# Pairing a minibinder with the strands of dynein light chain

The target was dynein light chain: MADDNKSPPPTAREKLDAQIKSADMTDDMQQEAIEVAQEAMGKFSIEKDIAQHIKRTFDDRKGPTWHCIVGRNFGSYVTHETKHFIYFYLGHCAILLFKTQ

The starting design was a 93-residue minibinder: SEEEEESVKFRIIIGENGDGVPAALTVYVDDDELSEEEIEEILEEAEEALEEMVRKAIEKGLPPPGFIAQNEANPLFKRLRELPPEVYERVRQ

Computed backbone of the complex, before any changes:
Amino acid sequence: MADDNKSPPPTAREKLDAQIKSADMTDDMQQEAIEVAQEAMGKFSIEKDIAQHIKRTFDDRKGPTWHCIVGRNFGSYVTHETKHFIYFYLGHCAILLFKTQ
Amino acid sequence: SEEEEESVKFRIIIGENGDGVPAALTVYVDDDELSEEEIEEILEEAEEALEEMVRKAIEKGLPPPGFIAQNEANPLFKRLRELPPEVYERVRQ
Repeated sequence: MADDNKSPPPTAREKLDAQIKSADMTDDMQQEAIEVAQEAMGKFSIEKDIAQHIKRTFDDRKGPTWHCIVGRNFGSYVTHETKHFIYFYLGHCAILLFKTQ
Repeated sequence: SEEEEESVKFRIIIGENGDGVPAALTVYVDDDELSEEEIEEILEEAEEALEEMVRKAIEKGLPPPGFIAQNEANPLFKRLRELPPEVYERVRQ
């Protein structure tokens, strides 16, 4: 599979450029979060379903417990494990992904 | 997205860890205007959940929760940001 081709196909939503707003996370994991989020937004249209897909993927790959919030206008109180937090935009959607015990 | 949640001005979602204790508290808001009564209602519910989060953090020796919001000019989010110091001080007693 030629997925190491870092030029993702011009996404069907070119306005889904990732913009990292805040992160405490390794570079590799940040990229993985963005890719999983892009995949989720391509598969689902409802923000709750998008968030669930991202959370489940990270729970499966990295172990529980991950939390994911997707929305256009929200505020959150969060606690997270060191090195397990990212907050980024894909287009107009904000995505908050973090891990707790 | 739920049938009624799309028609309301706000939703509060509590994420729990495996112990059933809040690990995240998210307030979603439409950009519609919130009345002062609605803001106070949200603040009361948020404060109750935040107290539990803070209590748990102290028990585990963890820092208090941080607050993330997209729109810092939103009056509700400004007030939500102010709650943790008050709650933390109160719970620490």

All structures and outcomes described here were computed, and none has been tested experimentally.

## The site

The site centred on the target strand running from F74 to T79. Binder strand 2 paired with it through the backbones of L25, V27 and V29, which met target Y77, G75 and the adjoining N73. Binder G66 and I68 in strand 3, with Q70 just beyond, paired with target V78, S76 and F74. Side chains from both binder helices gathered around target Y77, while binder I68 rested against target F85 and Y87.

## Around strand 3 and helix 2

The first variant, G66->H, was predicted to bind much like the starting design. Binder G66 had offered only a backbone hydrogen bond to target V78. Histidine kept that bond and added packing against target V78 and H80, so there seemed to be room for a side chain, although this one brought no clear gain.

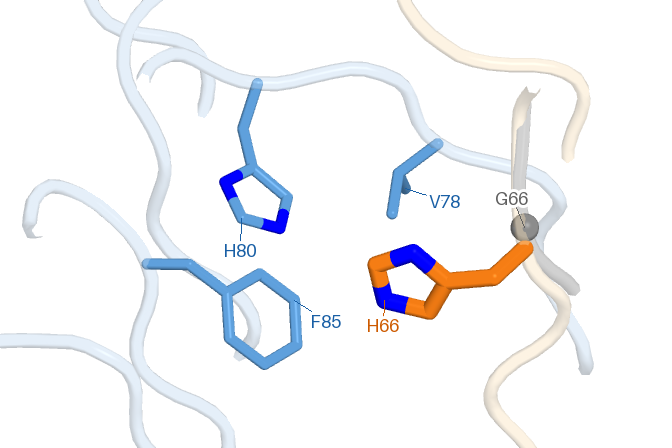
G66->H beside target V78, H80 and F85, with the old side chain in gray, the new one in orange and target residues in blue. Throughout, dashed lines are the polar contacts of just the one model drawn; the text goes by what most predictions agree on, which may be fewer bonds.

With Q70->Y applied, predicted binding was maintained. The binder's glutamine had hydrogen-bonded to the backbone of target R72 and N73. Tyrosine gave up those bonds but kept the pairing with target F74 and the packing on R72, Y89 and A94. New backbone-mediated bonds to target Y87 and Y89 may have offset the loss.

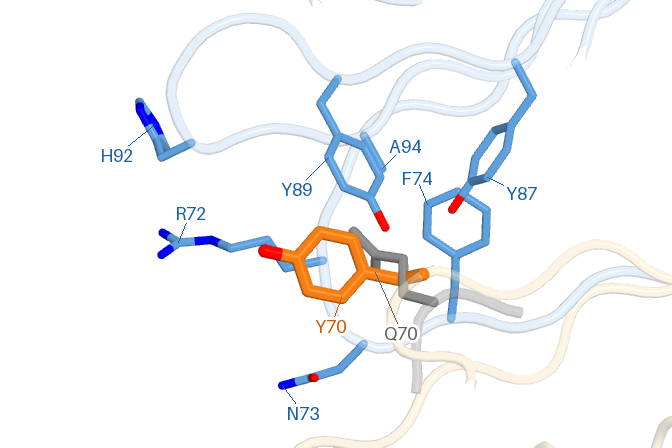
Q70->Y among target R72, N73, F74, Y87 and Y89.

R81->W, in binder helix 2, also preserved binding in the model. Arginine had only grazed target Y77, and tryptophan did no more. A large aromatic ring probably has little to offer from so peripheral a position.

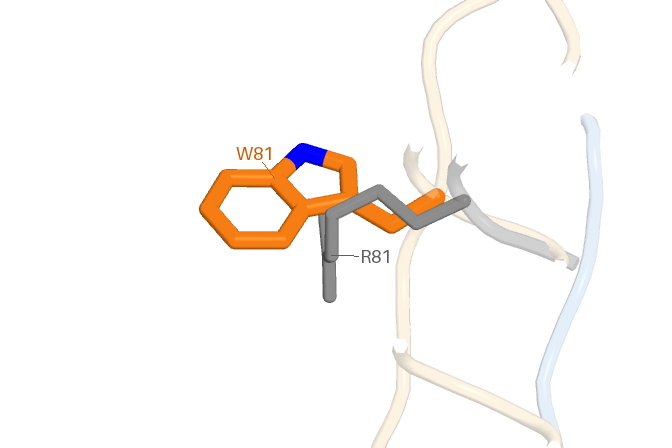
R81->W, with no target residue close enough to be drawn.

## Strand 2 and its neighbours

Against the running best, still the starting design, T26->V/A69->S was computed to be equivalent. Valine, shaped like threonine but lacking its hydroxyl, kept binder position 26 against target I69 and F74 and replaced the hydrogen bond to S76 with packing. Binder position 69 remained at the fringe of target F74, G75 and Y87. Backbone bonds from binder G66 and Q70 were lost too, without evident cost.

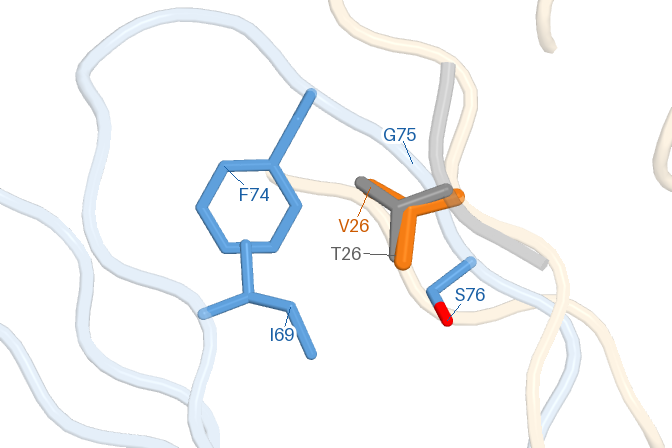
T26->V next to target I69, F74, G75 and S76.

L25->R/T26->E was predicted to destabilize the complex severely. Binder L25 had paired with and packed on target Y77, and T26 had lain against target I69 and F74. The variant could not be placed reliably on the target, so its contacts were unknown. Burying charges among these largely nonpolar neighbours was plausibly costly, but neither mutation could be blamed individually.

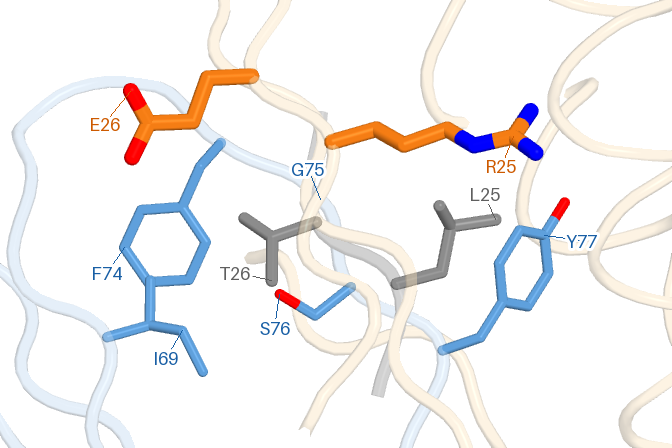
L25->R/T26->E laid onto the earlier design's pose, near target I69, F74, S76 and Y77.

L25->Q/Q70->H appeared inconsequential for predicted binding. Glutamine at binder position 25 retained both the backbone bond and the packing with target Y77, suggesting that an uncharged polar residue was acceptable there. Histidine at 70 kept the bond to the backbone of target R72, lost that to N73, and added bonds to Y87 and Y89.

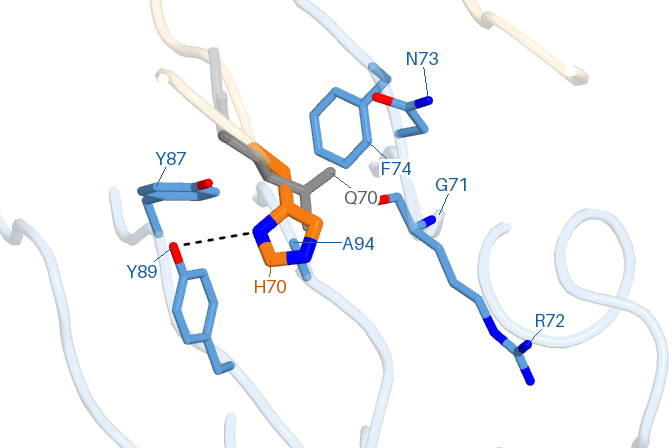
Q70->H among target R72, N73, F74, Y87 and Y89.

The Y28->R variant was expected to bind about as tightly as the running best. The binder's tyrosine had packed on target I69 and F74. Arginine instead formed a salt bridge with target E47 and a hydrogen bond to the backbone of V70, apparently an even exchange of nonpolar contact for polar.

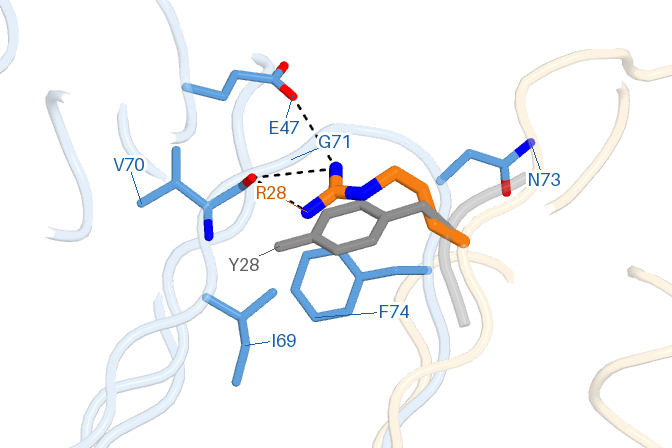
Y28->R near target E47, I69, V70 and F74.

## Target Y77, the R72–N73 loop and the periphery

With P84->V in binder helix 2, modelled binding held steady. Valine packed on target Y77 as proline had, in keeping with their similar size and nonpolar character. A distant hydrogen bond appeared between binder N17 and target T100, to no clear benefit.

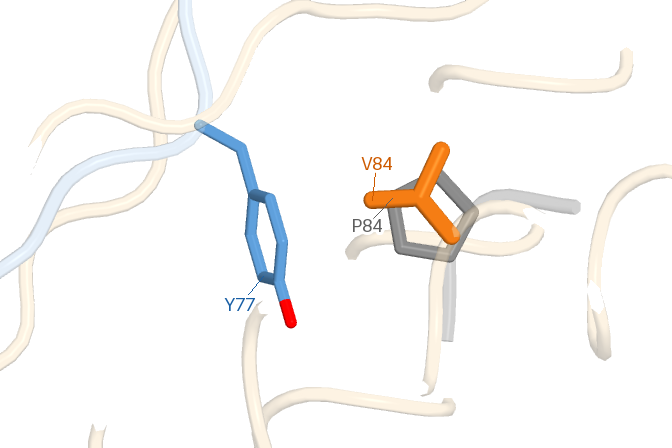
P84->V beside target Y77.

The predicted consequence of M53->L/Q70->S was stronger binding, and this variant became the running best. In binder helix 1, leucine made less contact with target Y77 than methionine had. Serine at 70 kept the bonds to the backbone of target R72 and N73, added one to that of F74, and gained a backbone-mediated bond to Y89. Binder A69 also bonded through its backbone to target Y87. A short hydroxyl side chain may have fitted this loop especially well, though the two mutations were never separated.

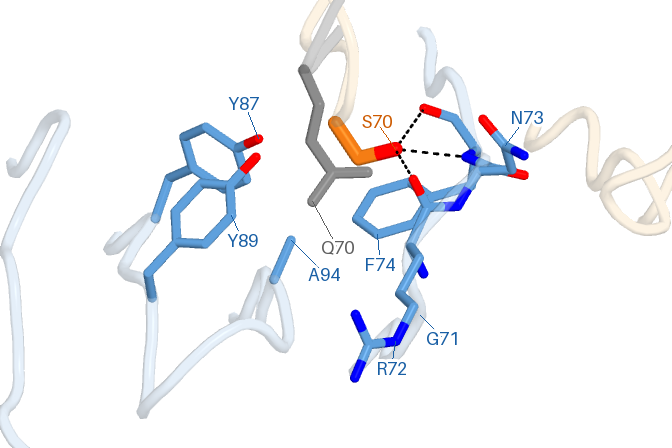
Q70->S among target R72, N73, F74, Y87 and Y89.

Compared with this new running best, E16->G was computed to be worse. Binder E16, in strand 1, had only brushed target T65 and H67, and glycine stayed marginally near H67. Binder G18 lost its backbone bond to target T65, while binder A23 and P65 gained contacts with target T79. These small shifts did not clearly explain the result, though glycine may have loosened the strand.

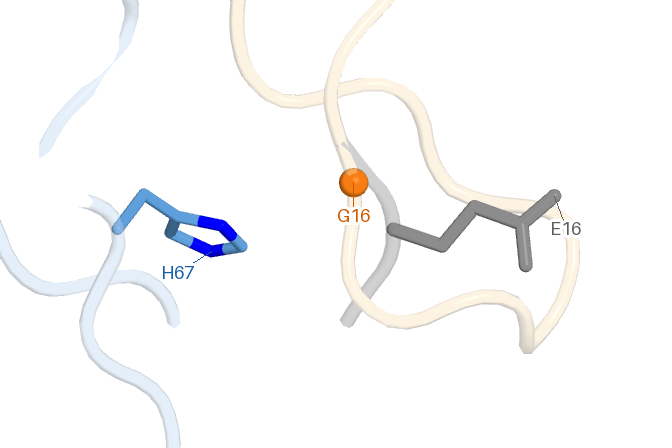
E16->G near target H67.

S70->D destabilized the modelled complex. Aspartate at this binder position kept the bonds to target N73, F74 and Y89 but lost that to the backbone of R72, and binder G18 again released target T65. Tyrosine had earlier managed without the R72 bond, so the likelier difficulty was a negative charge placed close to backbone carbonyls.

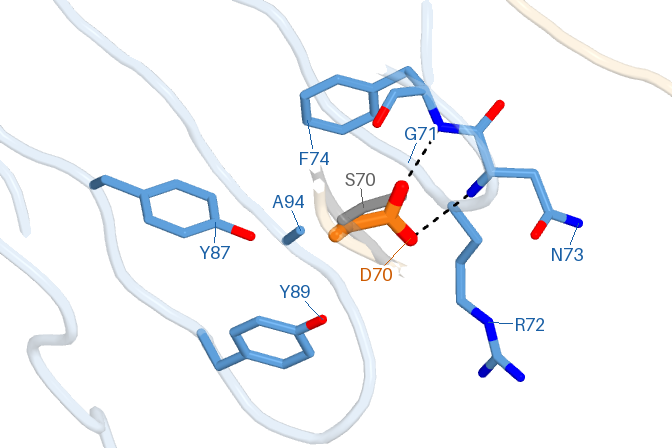
S70->D among target R72, N73, F74, Y87 and Y89.

A69->S/S70->D likewise appeared detrimental to predicted binding. Serine at binder position 69 made the same backbone bond to target Y87 as alanine. Aspartate packed on target R72, N73 and Y89 but again lacked the bond to the R72 backbone. Since S70->D had been unfavourable alone, it probably accounted for the decline.

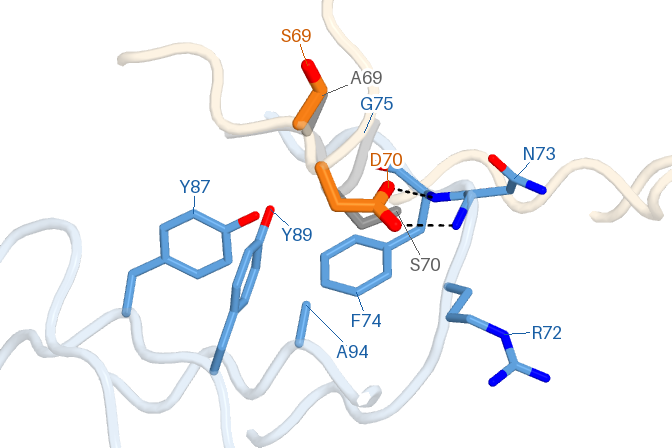
A69->S/S70->D near target R72, N73, F74, Y87 and Y89.

## The V78–F85 surface and the paired strands

G66->H/P84->F was predicted to bind more tightly and became the running best. Where binder G66 had contributed only its backbone, histidine packed on target V78, H80 and F85 and hydrogen-bonded to H80. Phenylalanine at binder position 84 took over proline's contact with target Y77, from which binder L80 withdrew its packing. Binder G18 also paired with target Q101. G66->H alone had been neutral in the starting design, so the gain could have come from the larger ring at 84, from the combination, or from the changed background.

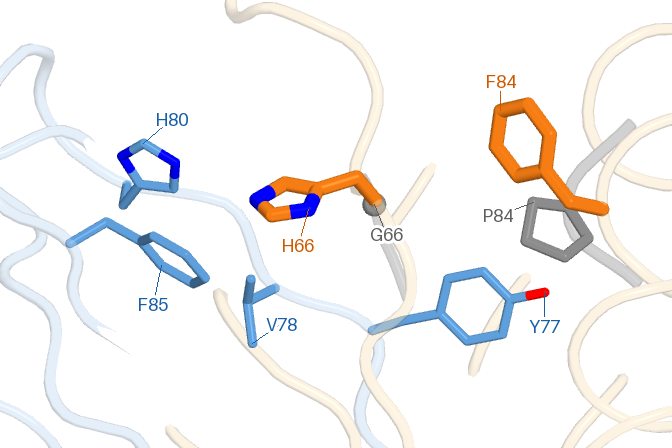
G66->H/P84->F with target Y77, V78, H80 and F85.

With H66->L applied, predicted binding was enhanced, and the leucine was carried forward. It abandoned histidine's contacts with target H80 but kept the backbone bond to V78 and the packing on V78 and F85. Nearby, binder I68 gained contact with target L96, while binder S70 lost a bond to target Y87. This single mutation suggested that the hydrophobic V78–F85 surface was better served by an aliphatic side chain than by a polar ring.

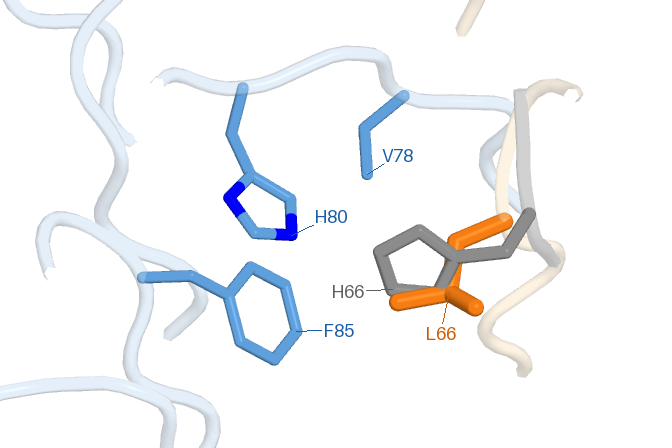
H66->L beside target V78, H80 and F85.

V27->F weakened binding in the model. Binder position 27 kept its backbone bond to target G75, and the new ring reached target Y77. Other contacts rearranged: some formed with target S76 and Y77, but binder A24, T26 and P65 lost their packing on target V78, F74 and Y77, respectively. The added bulk may have crowded an already well-filled region.

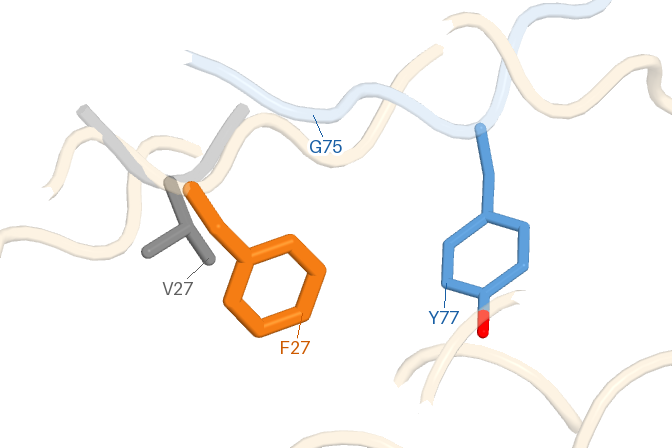
V27->F near target G75 and Y77.

Relative to the running best, F67->K was computed to be far worse. Binder F67, in strand 3, had lain across target G75, S76 and Y77, whereas the lysine variant yielded no dependable binding arrangement. Replacing a broad nonpolar ring with a flexible, charged chain probably removed central packing and may also have disturbed the binder's fold.

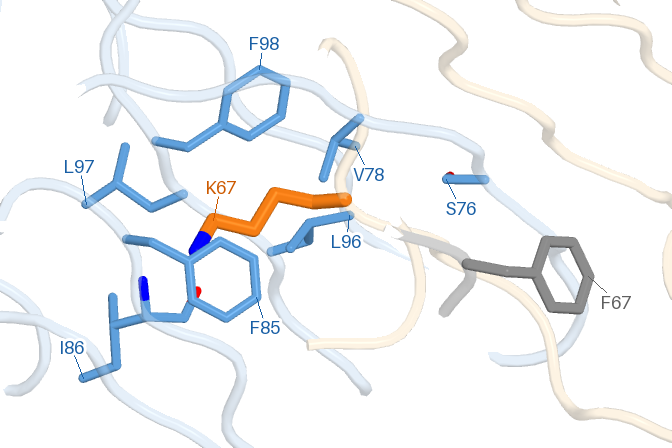
F67->K laid onto the earlier design's pose, near target S76, V78, F85 and L96.

P64->E/S70->D was predicted to destabilize the complex greatly, and the position of the binder became uncertain. Binder P64, in a loop, had made no consistent target contact, while S70 had bonded to the backbone of target R72, N73 and F74. Aspartate had been costly before. Losing a loop-stiffening proline may have added to the damage, but that mutation was not examined alone.

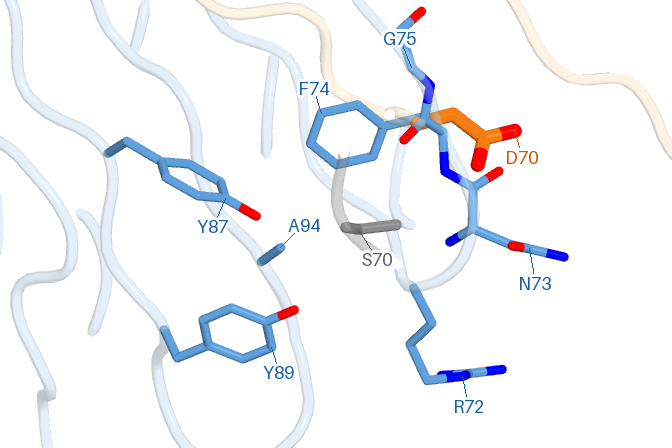
S70->D laid onto the earlier design's pose, near target R72, N73, F74, Y87 and Y89.

V27->F/S70->D appeared strongly detrimental to predicted binding. Binder F27 retained only its backbone bond to target G75. Binder D70 lost serine's bond to the backbone of target R72 and its main-chain pairing with F74. Contacts from binder G18, I68 and R81 to target Q101, L96 and Y77, respectively, also disappeared. Each mutation had been unfavourable alone, and their costs seemed to compound.

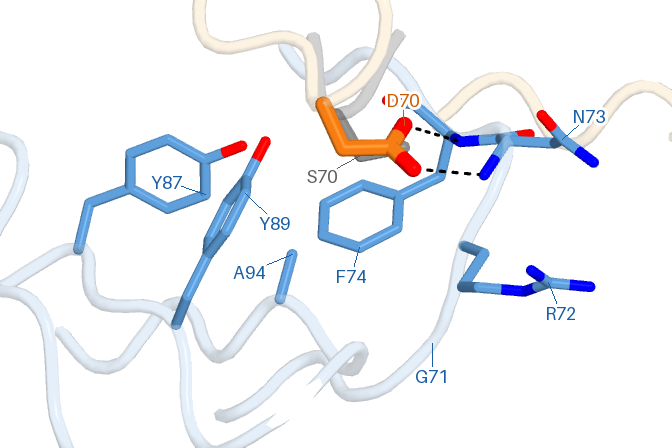
S70->D among target R72, N73, F74, Y87 and Y89.

The I68->D variant was expected to bind far more loosely than the running best. Binder I68 had paired with target S76 and packed on F85, Y87 and L96. Aspartate lost all of this, keeping only a faint contact with S76, and neighbouring binder L66 lost its packing on target F85. A short, charged side chain was presumably a poor match for this hydrophobic patch.

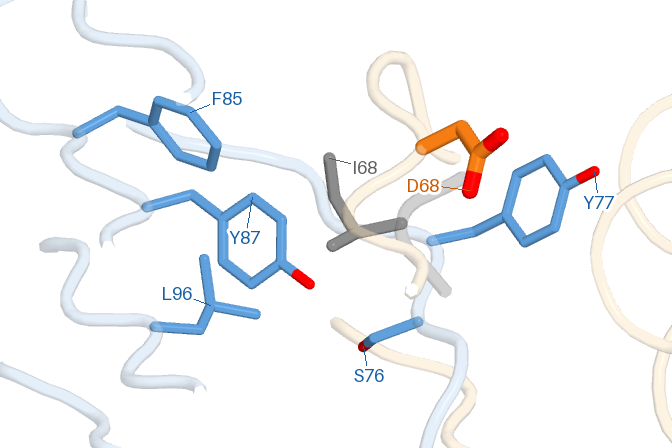
I68->D near target S76, F85, Y87 and L96.

## The assembled interface

The best design overall carried M53->L/G66->L/Q70->S/P84->F. It was predicted to bind far better than the starting design, with a confidently modelled interface.

Its sequence was: SEEEEESVKFRIIIGENGDGVPAALTVYVDDDELSEEEIEEILEEAEEALEELVRKAIEKGLPPPLFIASNEANPLFKRLRELFPEVYERVRQ

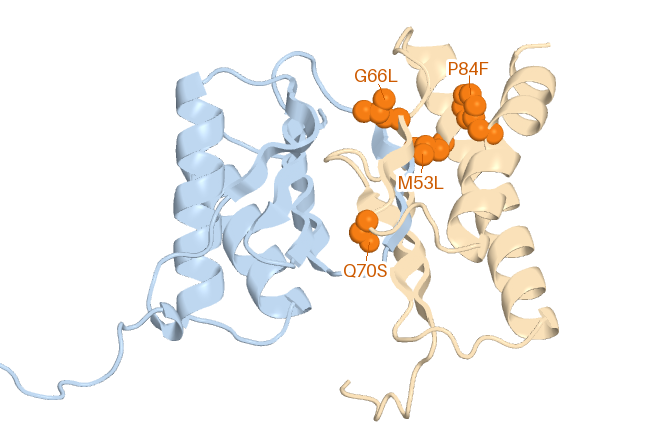
The whole final complex, with the target in pale blue, the binder in pale orange and side chains that differ from the start as orange spheres.

## What this target asks of a binder

The predictions favoured backbone pairing along target N73 to T79, supplied by binder positions 23, 25, 27 and 29 on one side and 66, 68 and 70 on the other. They favoured hydrophobic side chains on strand 3: leucine at 66 against target V78 and F85, phenylalanine at 67 over target G75 to Y77, and isoleucine at 68 against target F85, Y87 and L96. Binder position 70 accepted several uncharged residues, with serine, bonded to the backbone of target R72 to F74, present in the best design. Leucine at 53 and phenylalanine at 84 flanked target Y77 in that design, though their individual contributions remained unresolved. Binder positions 28 and 81 tolerated the changes tried.

The predictions disfavoured lysine at binder position 67, aspartate at 68 or 70, the charged pair at 25 and 26, a bulky ring in place of V27, and glycine at 16. Overall, they favoured intact strand pairing supported by well-fitted, uncharged side chains, with charge kept toward the rim.